Substitutions in a nanobody designed against a Prevotellaceae MmcQ/YjbR family protein

An aspartate projecting from a helix, surrounded by aromatic and basic side chains of the binder, was the most distinctive residue of the site. It belonged to the target, an MmcQ/YjbR family DNA-binding protein from Prevotellaceae. All structures and outcomes here come from computed predictions, not from measurements of binding.

Target sequence: MDIEELRAYCLSFSPEVEERFPFRQFKAAQNVLAFYISGHIFCFFDINDLTHVTLKCQKEKIDELIAQYDYIDHPYNGNAKYWIGIDAHRADARLLKKLIKDSFSIIVDKYKKAGRQTK

Starting nanobody sequence: QVQLQESGGGLVQPGGSLRLSCAASGRTEGATLMSWFRQAPGKEREFVAVAFWNRDKTFYADSVQGRFTVSRDDAKNTVYLQMNSLKPEDTAVYYCAIKIRTPGGRAFNYWGQGTQVTVSS

Computed backbone of the complex, before any changes:
């Protein structure tokens, strides 16, 4: 998947999905694009480096994914217990879309009980 | 750079056993796992087994669970695949891979050349 397909897919889940550059103040992360639902990130990547799209993942599945797919690994930074990095260029598009949707669902399910103010 | 050398492939009868070896040489600092994949003619490459280096954990594909065992020798930077109760459907080129994580958090995968396993009467 290229960047425009990736953006379009992330935005397709809800009109409440927000697209931001939350780390612009940090020189090394100026180009990190992040997609939010319910005030929390479910997908982020450097727009100049689609080899590491970072997604929330069920912790029980992380080791198996990393073992089975050589284009999946732990994130560069952050909590490896709950997040994976995936190469958007090498990944099977159906698997990548499924993992993005799973990340969105994990965030929605976790934070829907906190109440949404935007809808 | 890292170099991987697979060995131990060959021709075996159904029900037989083979032991594959994969020796890693070069710069192996940051290795997190070594794994086995296989590719049969006309099929996509598939996962077989993995040994994690940073913890005592292994996984197997369902098709080989209970028949194949992965092990490692840290002193030799070598991983083994013991293949028992071999079936014709296990016929494939077997590839070893190593995942190396850099201090910057990037991971790189290095692949061996493959070794042929043929299970036939």

Numbering is sequential along each chain and follows no antibody scheme. In the starting model, that aspartate, Asp63, met Phe52, Arg55, Lys57 and Phe59 of the binder's CDR2. Binder Phe37, Phe47 and Val50 covered target Ala67 and Gln68 further along the helix, while CDR3 lay against the following loop, which carries Asp70 and Asp73. Each trial made a substitution in the baseline, meaning the best binder so far, and was compared with it.

Glutamate in place of Arg55, in CDR2, ranked lower than the starting design. The arginine had formed a salt bridge with target Asp63, and the variant could not be placed reliably on the target. Reversing the charge probably set up repulsion with this acidic part of the helix.

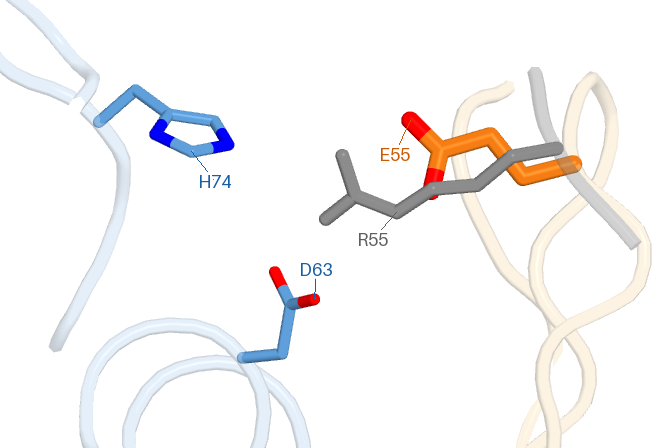
Glutamate (orange) in place of binder Arg55 (gray), with target Asp63 and His74 in blue. Here and below, any dashes link polar atoms that lie close in one sampled model; the text goes by what most predictions agree on, which may be fewer bonds.

Tryptophan in place of Leu33, in CDR1, was strongly disfavored by the calculation. The leucine had only grazed target Ile66, yet with tryptophan no dependable complex emerged. A light contact need not mean spare room, and the indole may have been too bulky to fit beside the helix.

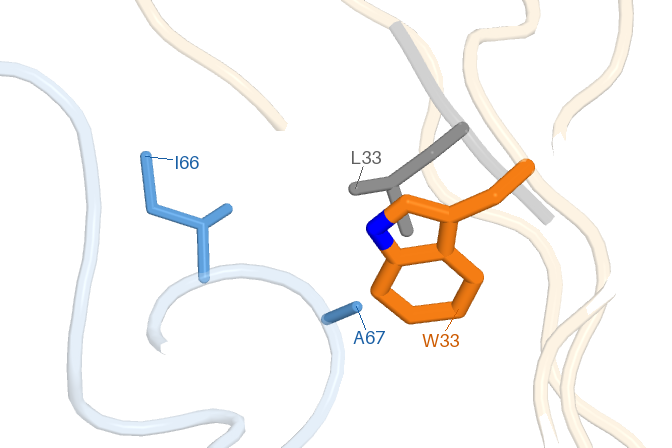
Tryptophan in place of binder Leu33, with target Ile66 and Ala67.

With tyrosine in place of Val50, in CDR2, the predicted effect was negative. Valine had rested against target Ala67, whereas the variant's binding mode was uncertain. Packing against an alanine requires a close approach, which a large ring plausibly prevented. The starting design remained the baseline.

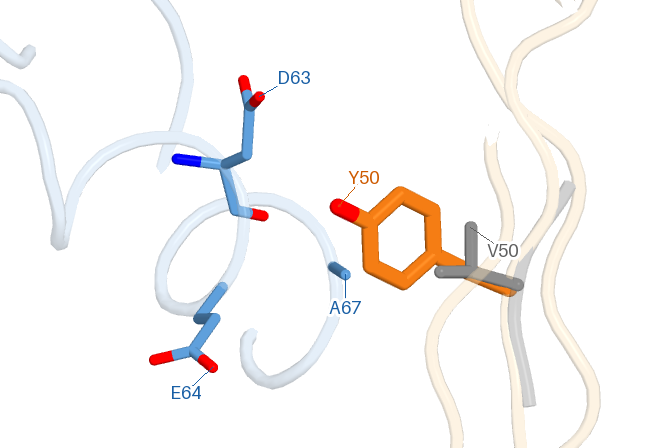
Tyrosine in place of binder Val50, laid onto the earlier design's pose, with target Asp63, Glu64 and Ala67.

Lysine in place of Asn109, in CDR3, ranked higher. The asparagine had lain against target Asp70 and hydrogen-bonded to its backbone. Lysine instead packed against target Gln68 and bonded to the backbone of Ala67 and Gln68. Elsewhere, binder Leu33 settled onto target Ile66 and Ala67, and binder Phe47 exchanged Gln68 for Glu64, while binder Phe59 and Lys99 lost their packing against Glu64 and Ile66, respectively. Reaching the end of the helix with a longer side chain may have seated the nanobody better. This variant became the baseline.

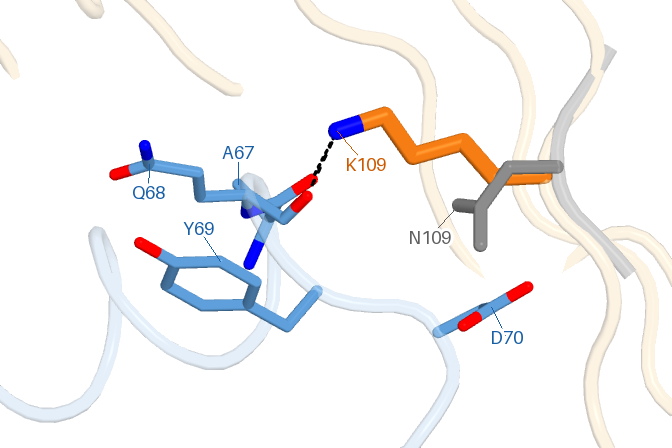
Lysine in place of binder Asn109, with the old binder laid onto the new pose beside target Ala67, Gln68, Tyr69 and Asp70.

The modelled interface deteriorated sharply with asparagine in place of Phe52, in CDR2. The phenyl ring had lain against target Asp63, and without it the calculation found no convincing arrangement of the two proteins. A small polar amide presumably could not supply the nonpolar surface needed here.

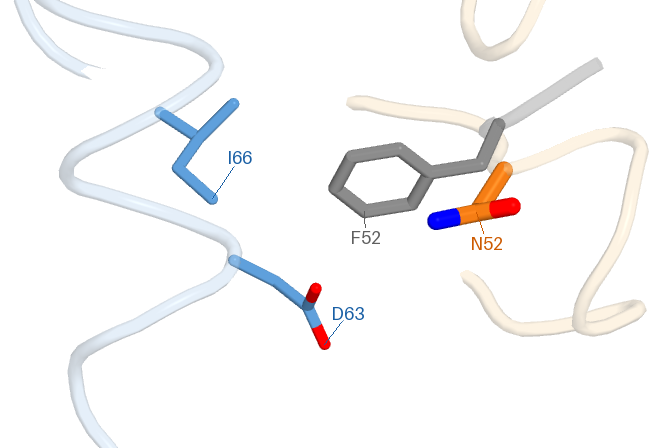
Asparagine in place of binder Phe52, with target Asp63 and Ile66.

Asparagine in place of Ala107, in CDR3, was predicted to be strongly deleterious. The alanine had hydrogen-bonded through its backbone to target Arg90, and the variant had no well-defined position on the target. Asparagine can offer the same backbone bond, so that contact did not explain the result on this baseline.

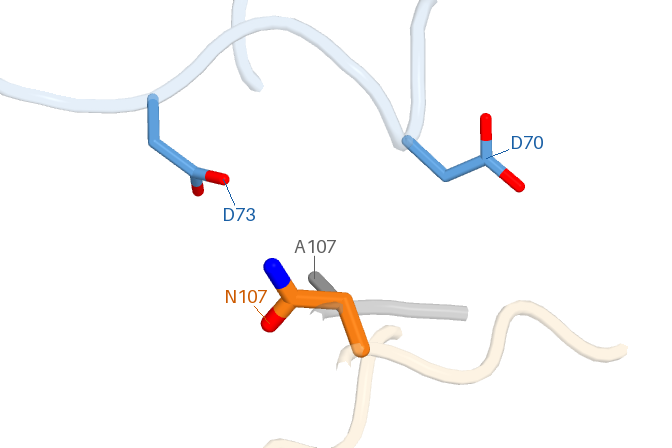
Asparagine in place of binder Ala107, laid onto the earlier design's pose, with target Asp70 and Asp73.

Serine in place of Phe59, in CDR2, was favored by the calculation. Phenylalanine had simply packed against target Asp63, whereas serine kept the contact and added a hydrogen bond. Binder Phe37 also gained packing against target Ala67, although binder Arg55 lost its salt bridge to Asp63. A compact hydroxyl donor probably suited the carboxylate better than a ring did. Since the Arg55 bridge could be given up, the earlier glutamate result more likely reflected repulsion than the missing bridge alone. Ser59 was carried forward alongside Lys109.

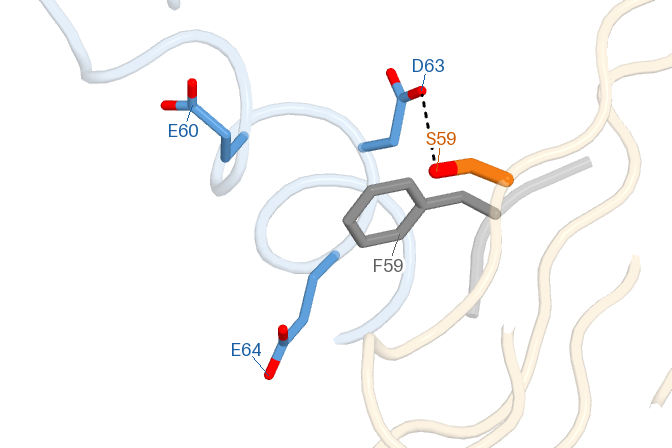
Serine in place of binder Phe59, with target Glu60, Asp63 and Glu64.

Valine in place of Phe108, in CDR3, was predicted to be neutral. The ring had made only glancing contact with target Asp70 and Arg90, and valine made no consistent contact at all. A salt bridge between binder Arg106 and target Asp87, present in the baseline, also disappeared. Neither ring nor bridge appeared to contribute much, and the baseline kept Phe108.

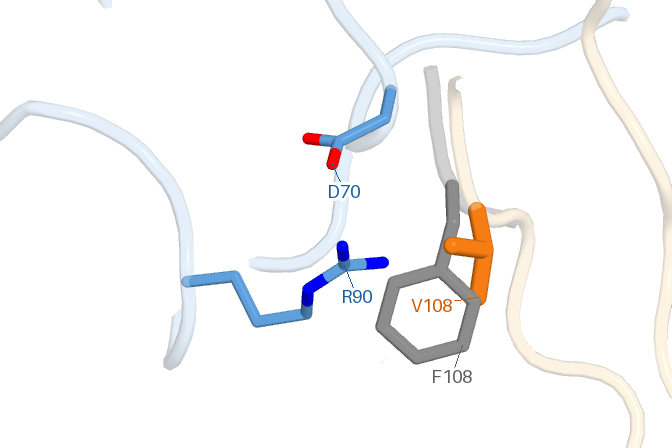
Valine in place of binder Phe108, with target Asp70 and Arg90.

Arginine in place of Val50 ranked far lower. The snug contact between valine and target Ala67 gave way to a complex that could not be modelled with confidence. Although the target helix is acidic, this position faced a methyl group, where a long, charged side chain was probably hard to accommodate. Together with the tyrosine trial, this suggested a tight limit on size.

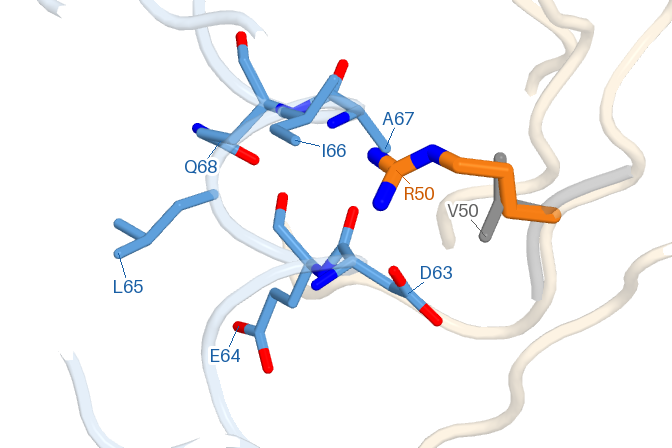
Arginine in place of binder Val50, laid onto the earlier design's pose, with target residues Asp63 through Gln68.

Tyrosine in place of Ser59 was disfavored. It still packed against target Asp63, but its hydrogen bond went to the backbone of target Glu60 instead. A hydroxyl alone was apparently not enough: of the residues tried here, only the short serine placed one where it bonded to Asp63. Serine was retained.

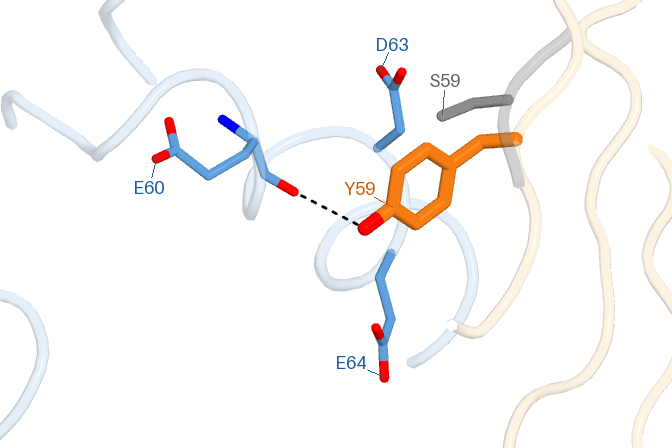
Tyrosine in place of binder Ser59, with target Glu60, Asp63 and Glu64.

Serine in place of Arg106, in CDR3, left the ranking about the same. Arginine had formed a salt bridge with target Asp87 and leaned on Arg90. Serine touched and hydrogen-bonded to target Asp73, and its backbone bonded to Arg90. The nanobody shifted, so that its Ser35 bonded to the backbone of target Ala67, its Phe47 regained Gln68, and its Phe37 lost Ala67. Binder Arg55 left target His74 to pair with Asp63 again. These gains and losses seemed to cancel, and the substitution was not kept.

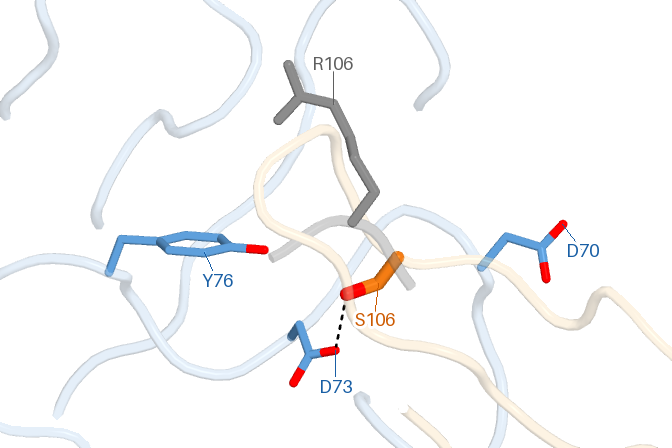
Serine in place of binder Arg106, with the old binder laid onto the new pose beside target Asp70, Asp73 and Tyr76.

With leucine in place of Lys109, the modelled interface improved. The lysine's hydrogen bonds to the backbone of target Ala67 and Gln68 were lost, but leucine extended the packing from Gln68 to Tyr69 and Asp70. The salt bridge from binder Arg106 to target Asp87 was also lost. Broader packing where the helix turns into the loop may have outweighed these polar contacts, particularly as leucine has no charge to strip of water. This variant became the baseline.

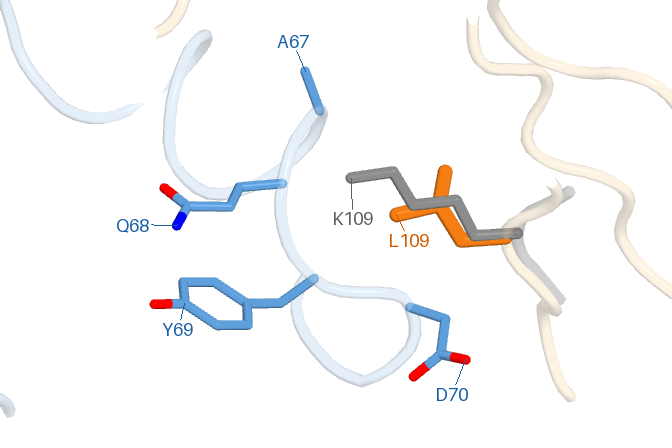
Leucine in place of binder Lys109, with target Ala67, Gln68, Tyr69 and Asp70.

Asparagine in place of Ala107, tried again on this baseline, had essentially no predicted effect. It preserved the backbone hydrogen bond to target Arg90, packed against Asp70 and added a hydrogen bond to Asp73, but the extra contacts brought no advantage. The earlier penalty thus seemed to depend on context. The change at nearby binder position 109 was a plausible cause, though position 59 had also changed in the meantime. Ala107 stayed.

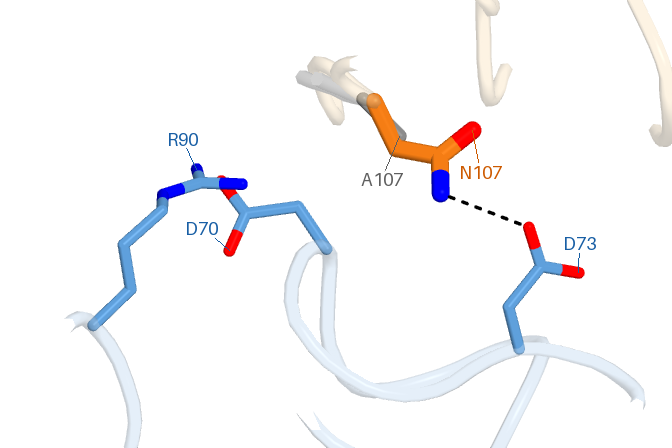
Asparagine in place of binder Ala107, with target Asp70, Asp73 and Arg90.

Leucine in place of Phe52 ranked about level with the baseline. By this stage the ring touched target Asp63, Ile66 and His74, whereas leucine reached only Asp63. Set beside the large penalty for asparagine, this suggested that hydrophobic bulk mattered more here than aromaticity, although the two trials used different baselines. Phenylalanine was retained.

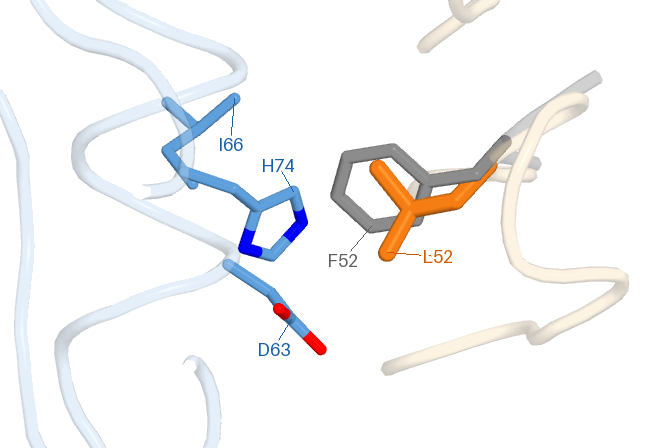
Leucine in place of binder Phe52, with target Asp63, Ile66 and His74.

Threonine in place of Arg106 was neither favored nor disfavored. The binder's arginine had lain against target Arg90, bringing two positive charges close together. Threonine kept the packing and removed the like-charge pairing, so any repulsion was probably mild or offset by other effects. The baseline was unchanged.

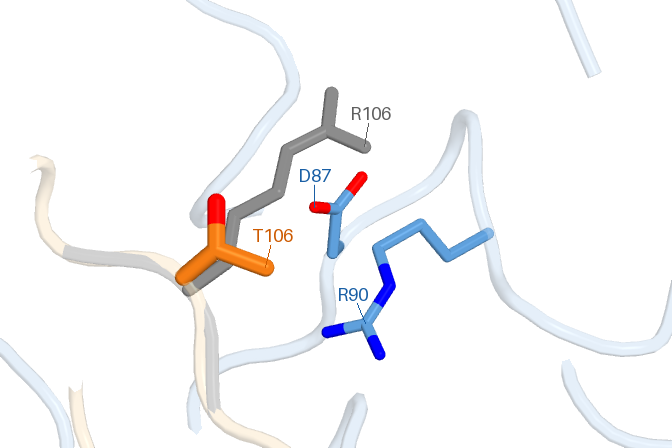
Threonine in place of binder Arg106, with target Asp87 and Arg90.

For lysine in place of Arg101, in CDR3, the predicted effect was neutral. Both side chains formed a salt bridge with target Asp73, which suggested that either positive group could serve. The substitution was not carried forward.

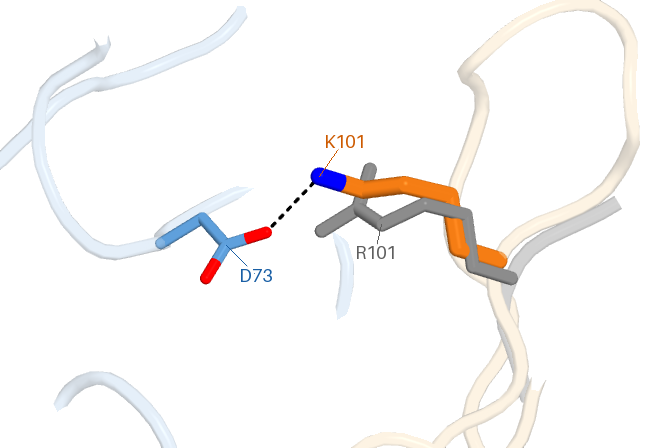
Lysine in place of binder Arg101, with target Asp73.

The best design overall carried serine in place of Phe59 and leucine in place of Asn109, the latter reached by way of lysine. It ranked far higher than the starting design, and its interface was predicted with confidence.

Final nanobody sequence: QVQLQESGGGLVQPGGSLRLSCAASGRTEGATLMSWFRQAPGKEREFVAVAFWNRDKTSYADSVQGRFTVSRDDAKNTVYLQMNSLKPEDTAVYYCAIKIRTPGGRAFLYWGQGTQVTVSS

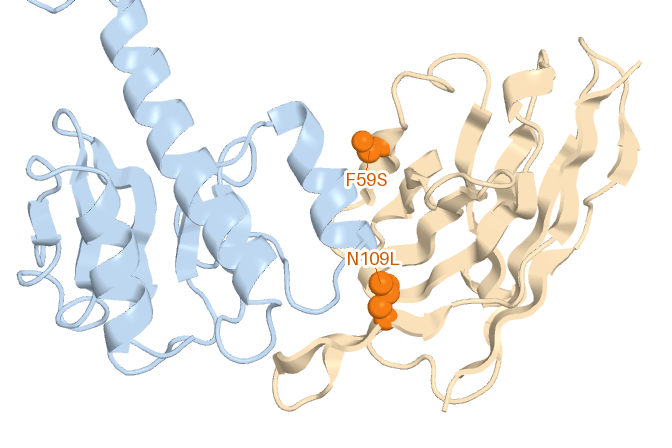
The whole final complex, with the target in pale blue, the binder in pale orange and the altered side chains, Ser59 and Leu109, as orange spheres.

Taken together, the predictions favored a close-fitting nonpolar surface over target Ile66, Ala67 and Gln68, supplied by binder Leu33, Phe37, Phe47 and a small Val50. They also favored a sizeable hydrophobic residue at binder position 52, a short hydrogen-bond donor at 59 to meet target Asp63, and leucine at 109 to span target Gln68 to Asp70. Basic side chains bordered this patch: binder Lys57 paired with target Asp63, arginine or lysine at 101 paired with Asp73, and binder Lys99 bonded to the backbone of Ile66, Tyr69 and Ile72. Binder positions 37, 47, 57 and 99 were never varied, so their roles rested on modelled contacts alone. Positions 106 and 108 tolerated smaller residues, while tolerance at 107 depended on the baseline. The changes to avoid, according to the calculation, were large side chains at binder positions 33 and 50, a small polar residue at 52, a negative charge at 55 and an aromatic ring at 59.